# Fitting a nanobody to a helix-turn-helix regulator

How do you grip a helical surface where greasy side chains sit among charged ones? Covering hydrocarbon pays, but stripping water from a charge costs energy unless a polar partner takes its place. That is the problem posed by this site on a helix-turn-helix transcriptional regulator from Atopobiaceae.

The target sequence: MLHAMQIIPDVARTHVCTQVEVDMRSMLKVRLFEADMSQKELAERVGVSKDTVWRWTTDEGVGSMTLRRAVEVSEVLGCDVDGQFGLFRR

The starting nanobody: QVQLQESGGGLVQAGGSLRLSCAGSGRTSSIYVVAWFRQAPGKEREFVSSIRMSDGSAVYRDSVKGRFTIARDNAANAVYLQMNSLKPEDTAVYYCAALLRREISDYWGQGTQVTVSS

Computed backbone of the complex, before any changes:
């Protein structure tokens, strides 16, 4: 039982833990939803492609957003750069 | 799919209170964020409040902070908006909307009228 629990926590509970995302999650899709704004409209207002905005909505791509871009996006959306009401979550 | 139905709207005097409900049916376990929006005649629809279903984190537009409270009831598949200290400028059709984590489209209710008289 202890051997199974020791292995299972590494596999079963670690399966849950290792599938817990990296440190950052994109909140951009949520902030767009709250602002009632499309990805296309955000792209136009910030001056980037729609593909760039889409990338920023993904957990894998949000890290490509420079600090300058994050400030511009937060100003357009009326949200914060970081924190509970920001563009990403740890 | 997800269906949303608002209820709890009505006519109330300034200073009064109402509680709006947003009841969900269908694949409600996939809902990530529920938000309330409102639209007054001749005005653009505006954000009121949102709640993240996983941890209850709430956001409010500045003009309703301290007066409105959003809360979830996961067992009832519902989200509530408690509206206190109502003002005539709160008069609008109130919509609930849901954002699902893995879907592109949002889901919207049909709206419930809130009218605040002087």
């Amino acid at each position: 039982m202890l051997h199974a629990m020791q292995i299972i926590p590494d596999v079963a509970r670690t399966h849950v833990c290792t599938q817990v995302e990296v440190d950052m999650r994109s909140m951009l899709k949520v902030r767009l939803f709250e602002a009632d704004m499309s990805q296309k409209e955000l792209a136009e207002r910030v001056g980037v492609s729609k593909d760039t905005v889409w990338r920023w909505t993904t957990d894998e791509g949000v890290g490509s957003m420079t600090l300058r871009r994050a400030v511009e996006v937060s100003e357009v959306l009326g949200c914060d750069v970081d924190g509970q009401f920001g563009l990403f979550r740890r | 799919q997800v269906q949303l139905q608002e209820s709890g709207g009505g006519l109330v005097q300034a200073g009064g209170s109402l509680r709006l409900s947003c009841a969900g049916s269908g694949r409600t376990s996939s809902i990530y964020v529920v938000a309330w929006f409102r639209q007054a005649p001749g005005k653009e629809r505006e954000f009121v409040s949102s709640i993240r279903m996983s941890d209850g984190s709430a956001v409010y537009r500045d003009s309703v902070k301290g007066r409105f409270t959003i809360a979830r009831d996961n067992a009832a598949n519902a989200v509530y908006l408690q509206m206190n200290s109502l003002k005539p400028e709160d008069t609008a059709v109130y919509y609930c909307a849901a954002l699902l984590r893995r879907e592109i489209s949002d889901y919207w209710g049909q709206g419930t009228q809130v009218t605040v008289s002087s």

Residues are numbered sequentially along each chain, not by an antibody scheme. Every structure and binding outcome here is computed rather than measured.

At the start, the binder's V33, A35, F37, A97, L99 and D106 surround the target's F33. Binder S50 hydrogen-bonds to target E34, and binder R45 forms a salt bridge with target D36. Each mutant changes the baseline, the best design so far, and is compared with it.

## 1. V33T

V33T is predicted to bind far more loosely than the baseline. In the binder's CDR1, V33 rests against the target's V30 and F33, but the mutant finds no reliable docking position. Threonine keeps valine's shape while trading a methyl for a hydroxyl, so the likely problem is a polar group where the target offers hydrocarbon.

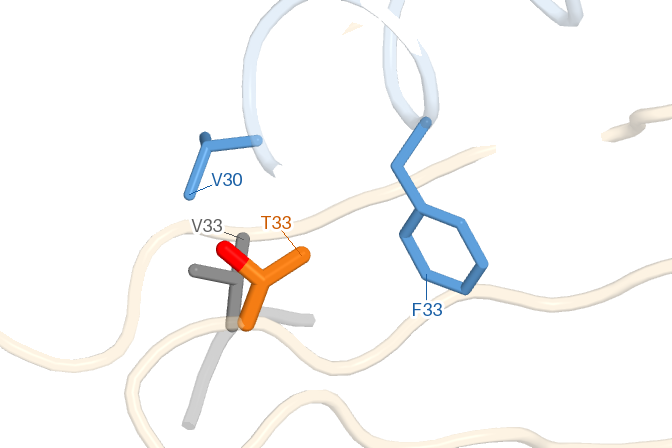
V33T beside target V30 and F33, with the old side chain gray, the new one orange and the target's residues blue. Throughout, dashed lines are the polar contacts of just the one model drawn; the text goes by what most predictions agree on, which may be fewer bonds.

## 2. S57T and V59L

S57T with V59L gives a better predicted binder. In CDR2, position 57 trades a hydrogen bond to target Q84 for packing against it, while L59 takes over valine's contact with target F85. The extra hydrocarbon may fit this target loop more snugly, though neither change can claim the credit alone. Both join the baseline.

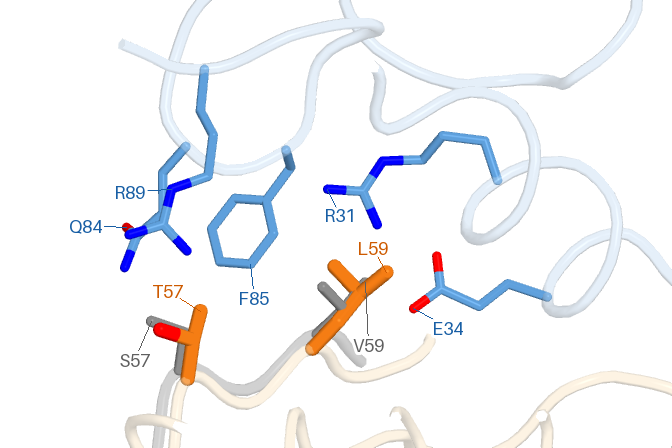
S57T and V59L with target R31, E34, Q84, F85 and R89.

## 3. A35L

With A35L, the modelled hold on the target loosens sharply. The binder's A35, in CDR1, touches target F33 with just a methyl group. Leucine leaves the complex without a dependable arrangement, probably because it takes space the ring needs.

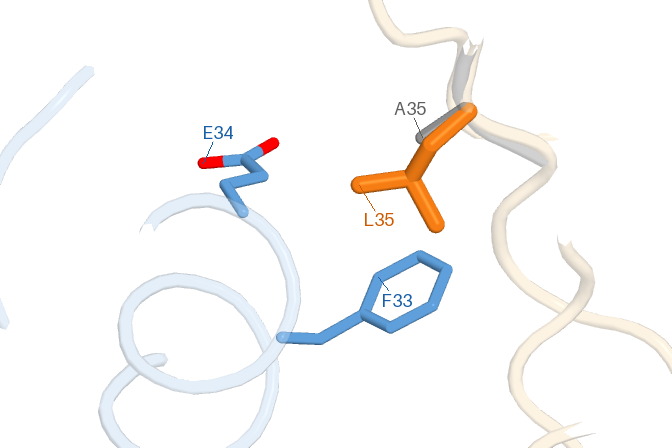
A35L overlaid on the earlier pose, near target F33 and E34.

## 4. A98M and I104W

Scoring A98M with I104W suggests essentially unchanged binding. In CDR3, M98 only grazes target F33, as alanine did, while W104 leans on target K29 more fully than isoleucine. However, binder F37 loses contact with target F33, and binder L99 and E103 lose theirs with K29. Gains and losses appear to cancel, and the baseline stays.

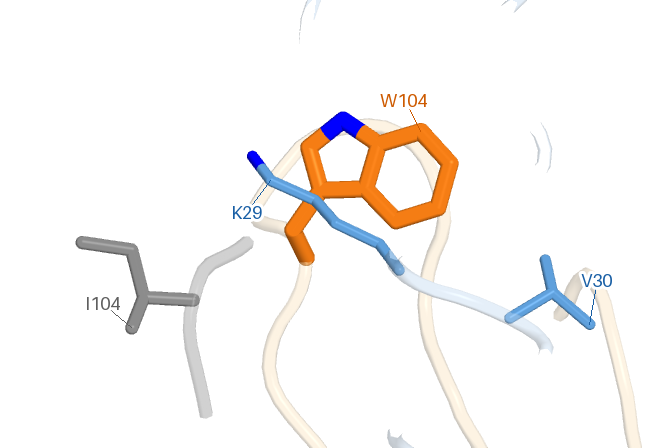
I104W near target K29 and V30, with the old binder overlaid on the new pose.

## 5. A97D

A97D is likely to bind much more loosely than the baseline. The CDR3 alanine sits against target F33, and the aspartate version has no convincing bound structure. Both added size and the cost of burying a charge beside a nonpolar ring could be responsible.

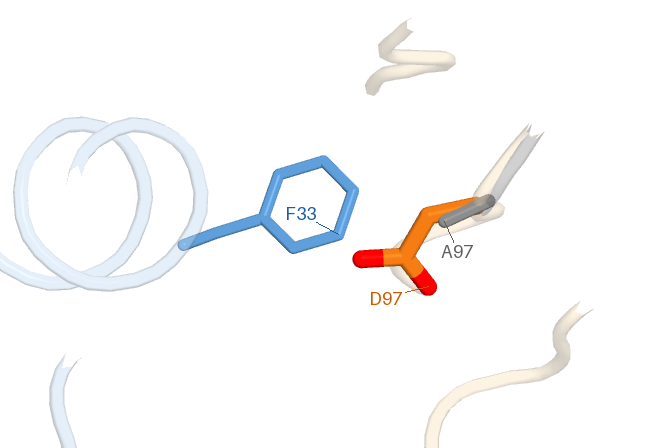
A97D overlaid on the earlier pose, beside target F33.

## 6. A97Y and L100F

A97Y with L100F makes a far worse binder in the model. Binder A97 lies against target F33 and L100 only brushes target K29; with both aromatic, the docking becomes uncertain. Crowding at 97 is plausible, but L100F may contribute.

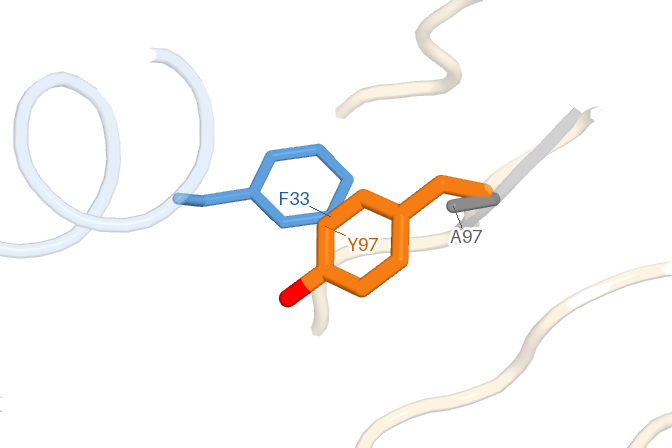
A97Y overlaid on the earlier pose, beside target F33.

## 7. L99A

With L99A, the predicted grip weakens greatly. This CDR3 leucine spans the target's K29, V30 and F33, and no credible complex emerges without it. Alanine presumably falls short of that surface and leaves a gap.

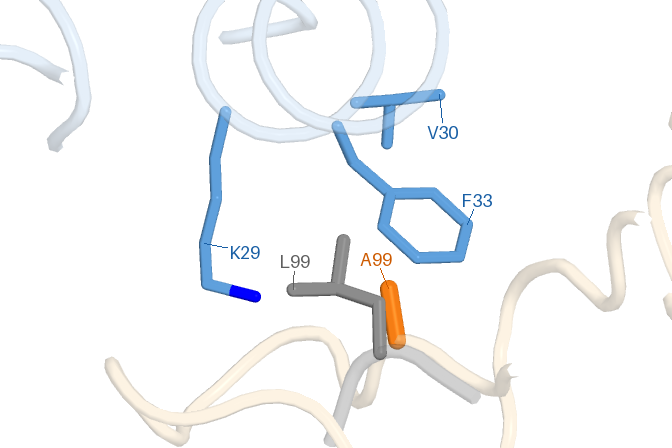
L99A with target K29, V30 and F33.

## 8. A35T and I104T

Calculations on A35T with I104T suggest much poorer binding. The binder's A35 contacts target F33 and I104 skims target K29, but the double mutant cannot be placed reliably. Extra bulk at 35 would fit the A35L result, although the two changes cannot be separated.

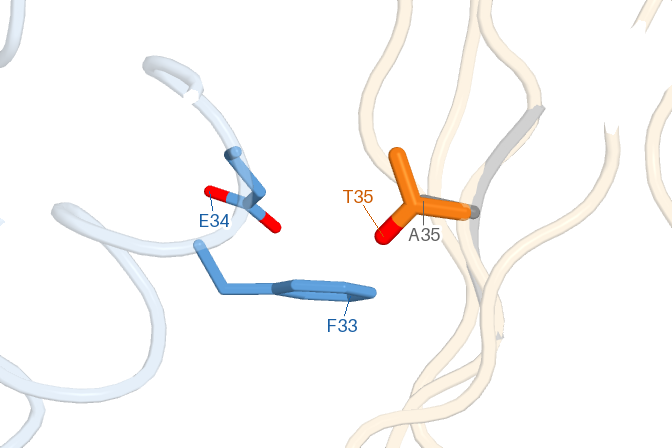
A35T overlaid on the earlier pose, near target F33 and E34.

## 9. A97F and E103Y

A97F with E103Y is expected to be far looser than the baseline. Position 97 faces target F33, binder E103 makes a backbone hydrogen bond to target K29, and the mutant has no well-defined binding mode. Phenylalanine is nonpolar, which hints that size matters at 97, though E103Y could also disturb the loop.

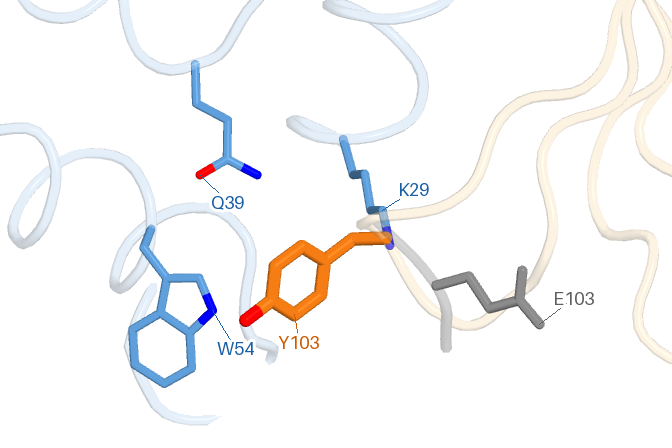
E103Y overlaid on the earlier pose, with target K29, Q39 and W54.

## 10. R52W and E103D

R52W with E103D brings no real change in predicted binding. In CDR2, R52 lies against target R89, with like charges from both R89 and R31 nearby. Tryptophan removes that repulsion and contacts target M27 and V30 instead, while D103 keeps the backbone bond to K29. The contacts don't explain why no gain follows, and neither change is kept.

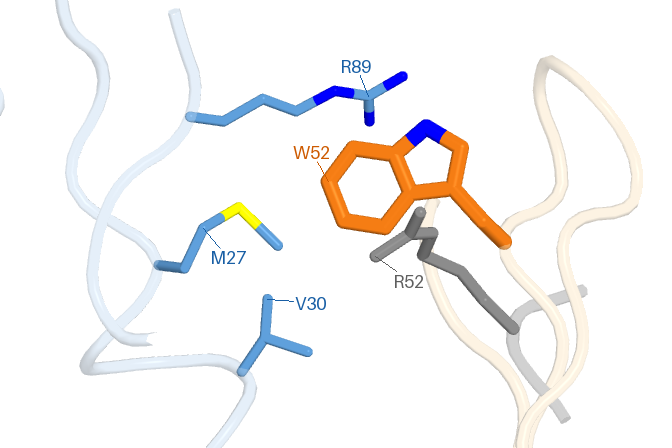
R52W with target M27, V30 and R89.

## 11. Y32L and T57S

With Y32L and T57S, the computed hold is about the same. The binder's contacts from position 32 to target V30 and from 57 to target Q84 both become marginal. These smaller side chains seem tolerable in this design, but the baseline keeps Y32 and T57.

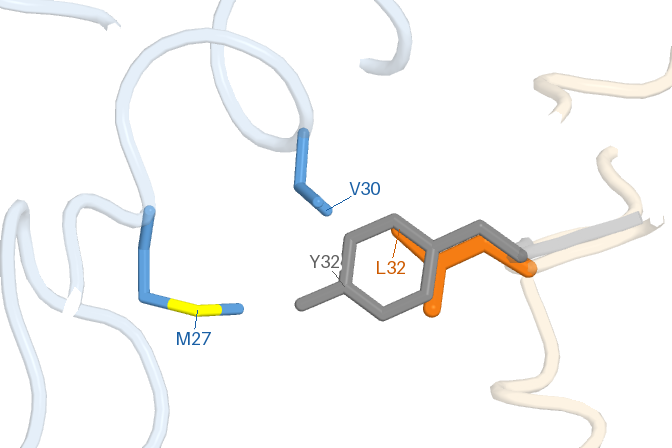
Y32L near target M27 and V30.

## 12. A35V and L59Y

Scoring A35V with L59Y points to far poorer binding. Binder A35 meets target F33 and L59 meets target F85; enlarging both leaves no trustworthy pose. Even valine may be too large at 35, but the tyrosine could also be responsible.

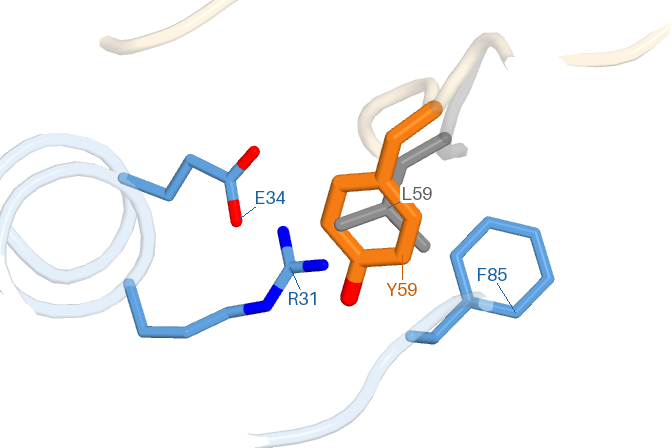
L59Y with target R31, E34 and F85.

## 13. I104E and D106A

I104E with D106A is likely to bind far more tightly than the baseline. In CDR3, A106 keeps aspartate's contact with target F33 without bringing a charge to the ring. Where I104 grazed only K29, E104 lightly touches target K29, Q39, K50 and W54, putting an acid near lysines. Binder L100 and R101 also gain backbone hydrogen bonds to K29. Better-placed charge and a better-seated loop may both help, and the pair is carried forward.

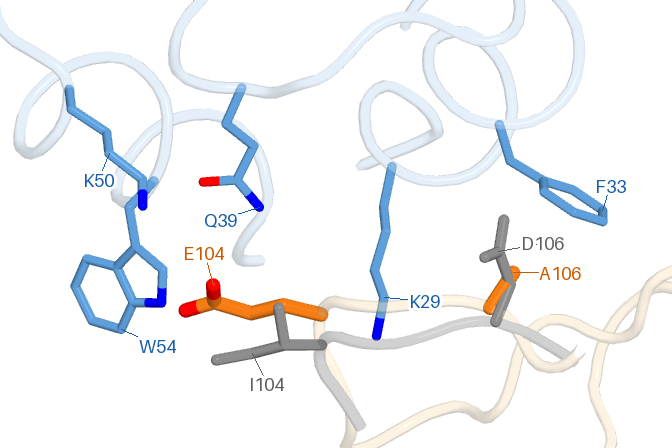
I104E and D106A with target K29, F33, Q39, K50 and W54.

## 14. V33Y

V33Y yields a better binder by prediction. The binder's Y33 retains valine's contacts with target V30 and F33 and extends to M27, while framework W108 gains contact with target D36. Unlike threonine, tyrosine carries its hydroxyl at the tip of a broad ring, which probably lets it cover more of the greasy patch. It enters the baseline.

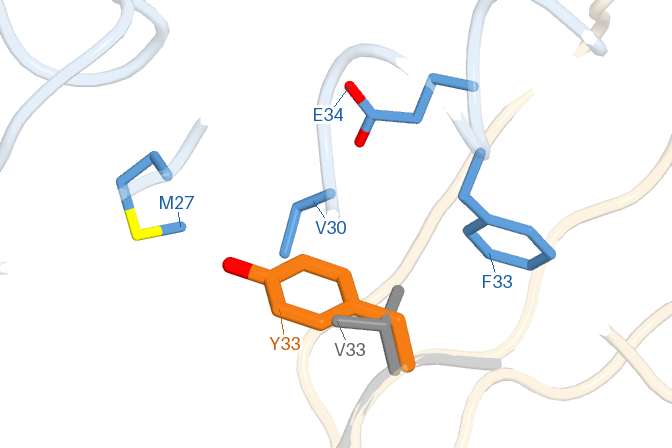
V33Y with target M27, V30, F33 and E34.

## 15. Y32L

With Y32L, the modelled hold loosens. Binder Y32 rests on target V30, whereas leucine makes no lasting target contact, and neighbouring Y33 loses M27. The ring at 32 may help position Y33, which would explain why leucine was tolerated in mutant 11, when 33 was valine. Y32 stays.

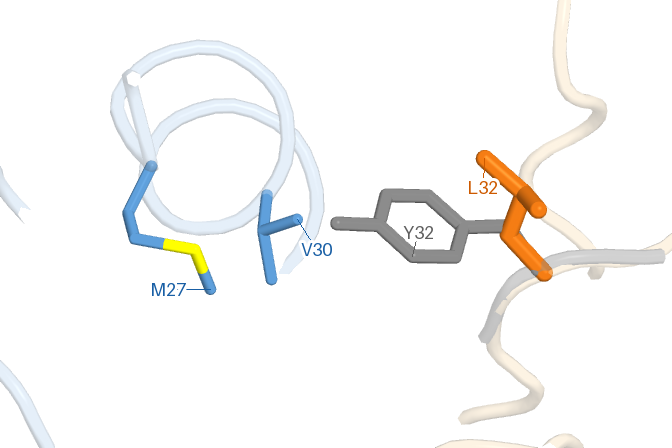
Y32L beside target M27 and V30.

## 16. S50L and L59Y

Modelling S50L with L59Y suggests much weaker binding. In CDR2, S50 touches and hydrogen-bonds to target E34, and L59 contacts target F85; the mutant's placement is unresolved. Leucine cannot offer the acid a side-chain hydrogen bond, but L59Y also appeared in mutant 12, so either change could be the cause.

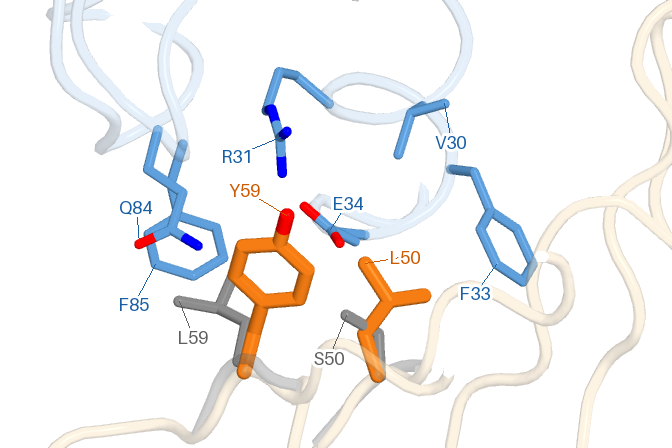
S50L and L59Y overlaid on the earlier pose, with target V30, R31, F33, E34, Q84 and F85.

## 17. A98Y and L99Y

A98Y with L99Y is predicted to be far looser than the baseline. Binder A98 only skims target F33, while L99 fits against K29, V30 and F33. The double tyrosine gives no dependable complex. Alongside L99A, this suggests that 99 needs something close to leucine's size, though A98Y clouds the inference.

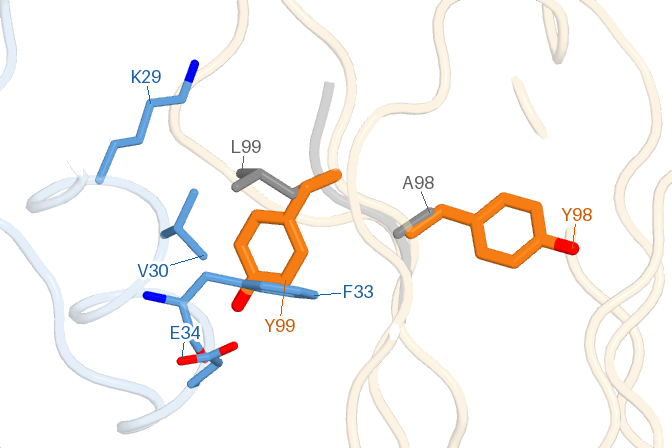
A98Y and L99Y overlaid on the earlier pose, with target K29, V30, F33 and E34.

## What this target wants

The best design is mutant 14, carrying V33Y, S57T, V59L, I104E and D106A. It is predicted to bind far better than the start, with a confidently modelled interface.

Its sequence: QVQLQESGGGLVQAGGSLRLSCAGSGRTSSIYYVAWFRQAPGKEREFVSSIRMSDGTALYRDSVKGRFTIARDNAANAVYLQMNSLKPEDTAVYYCAALLRREESAYWGQGTQVTVSS

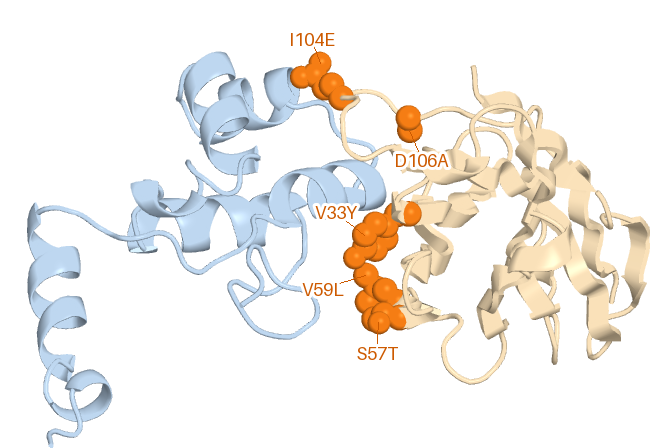
The final complex, with the target pale blue, the binder pale orange and the side chains that differ from the start as orange spheres.

The predictions favor a close-fitting, largely nonpolar pocket for the target's F33: small alanines at binder positions 35, 97 and 106, with F37 and L99 alongside. Tyrosines at binder positions 32 and 33 extend that cover over target V30 and M27, while binder T57 and L59 both meet target F85 in the final model.

Around this core, the favored design gives charged residues polar partners. Binder S50 hydrogen-bonds to target E34, binder R45 and E104 form salt bridges with target D36 and K50 respectively, and CDR3 positions 100, 101 and 103 hold target K29 through backbone hydrogen bonds.

The predictions argue against enlarging binder position 35 or 97, putting an acid at 97 or threonine at 33, shrinking L99, or swapping Y32 for leucine once Y33 is present. Leucine at 50 and tyrosine at 59 or 99 are also suspect, although each appeared only alongside another change.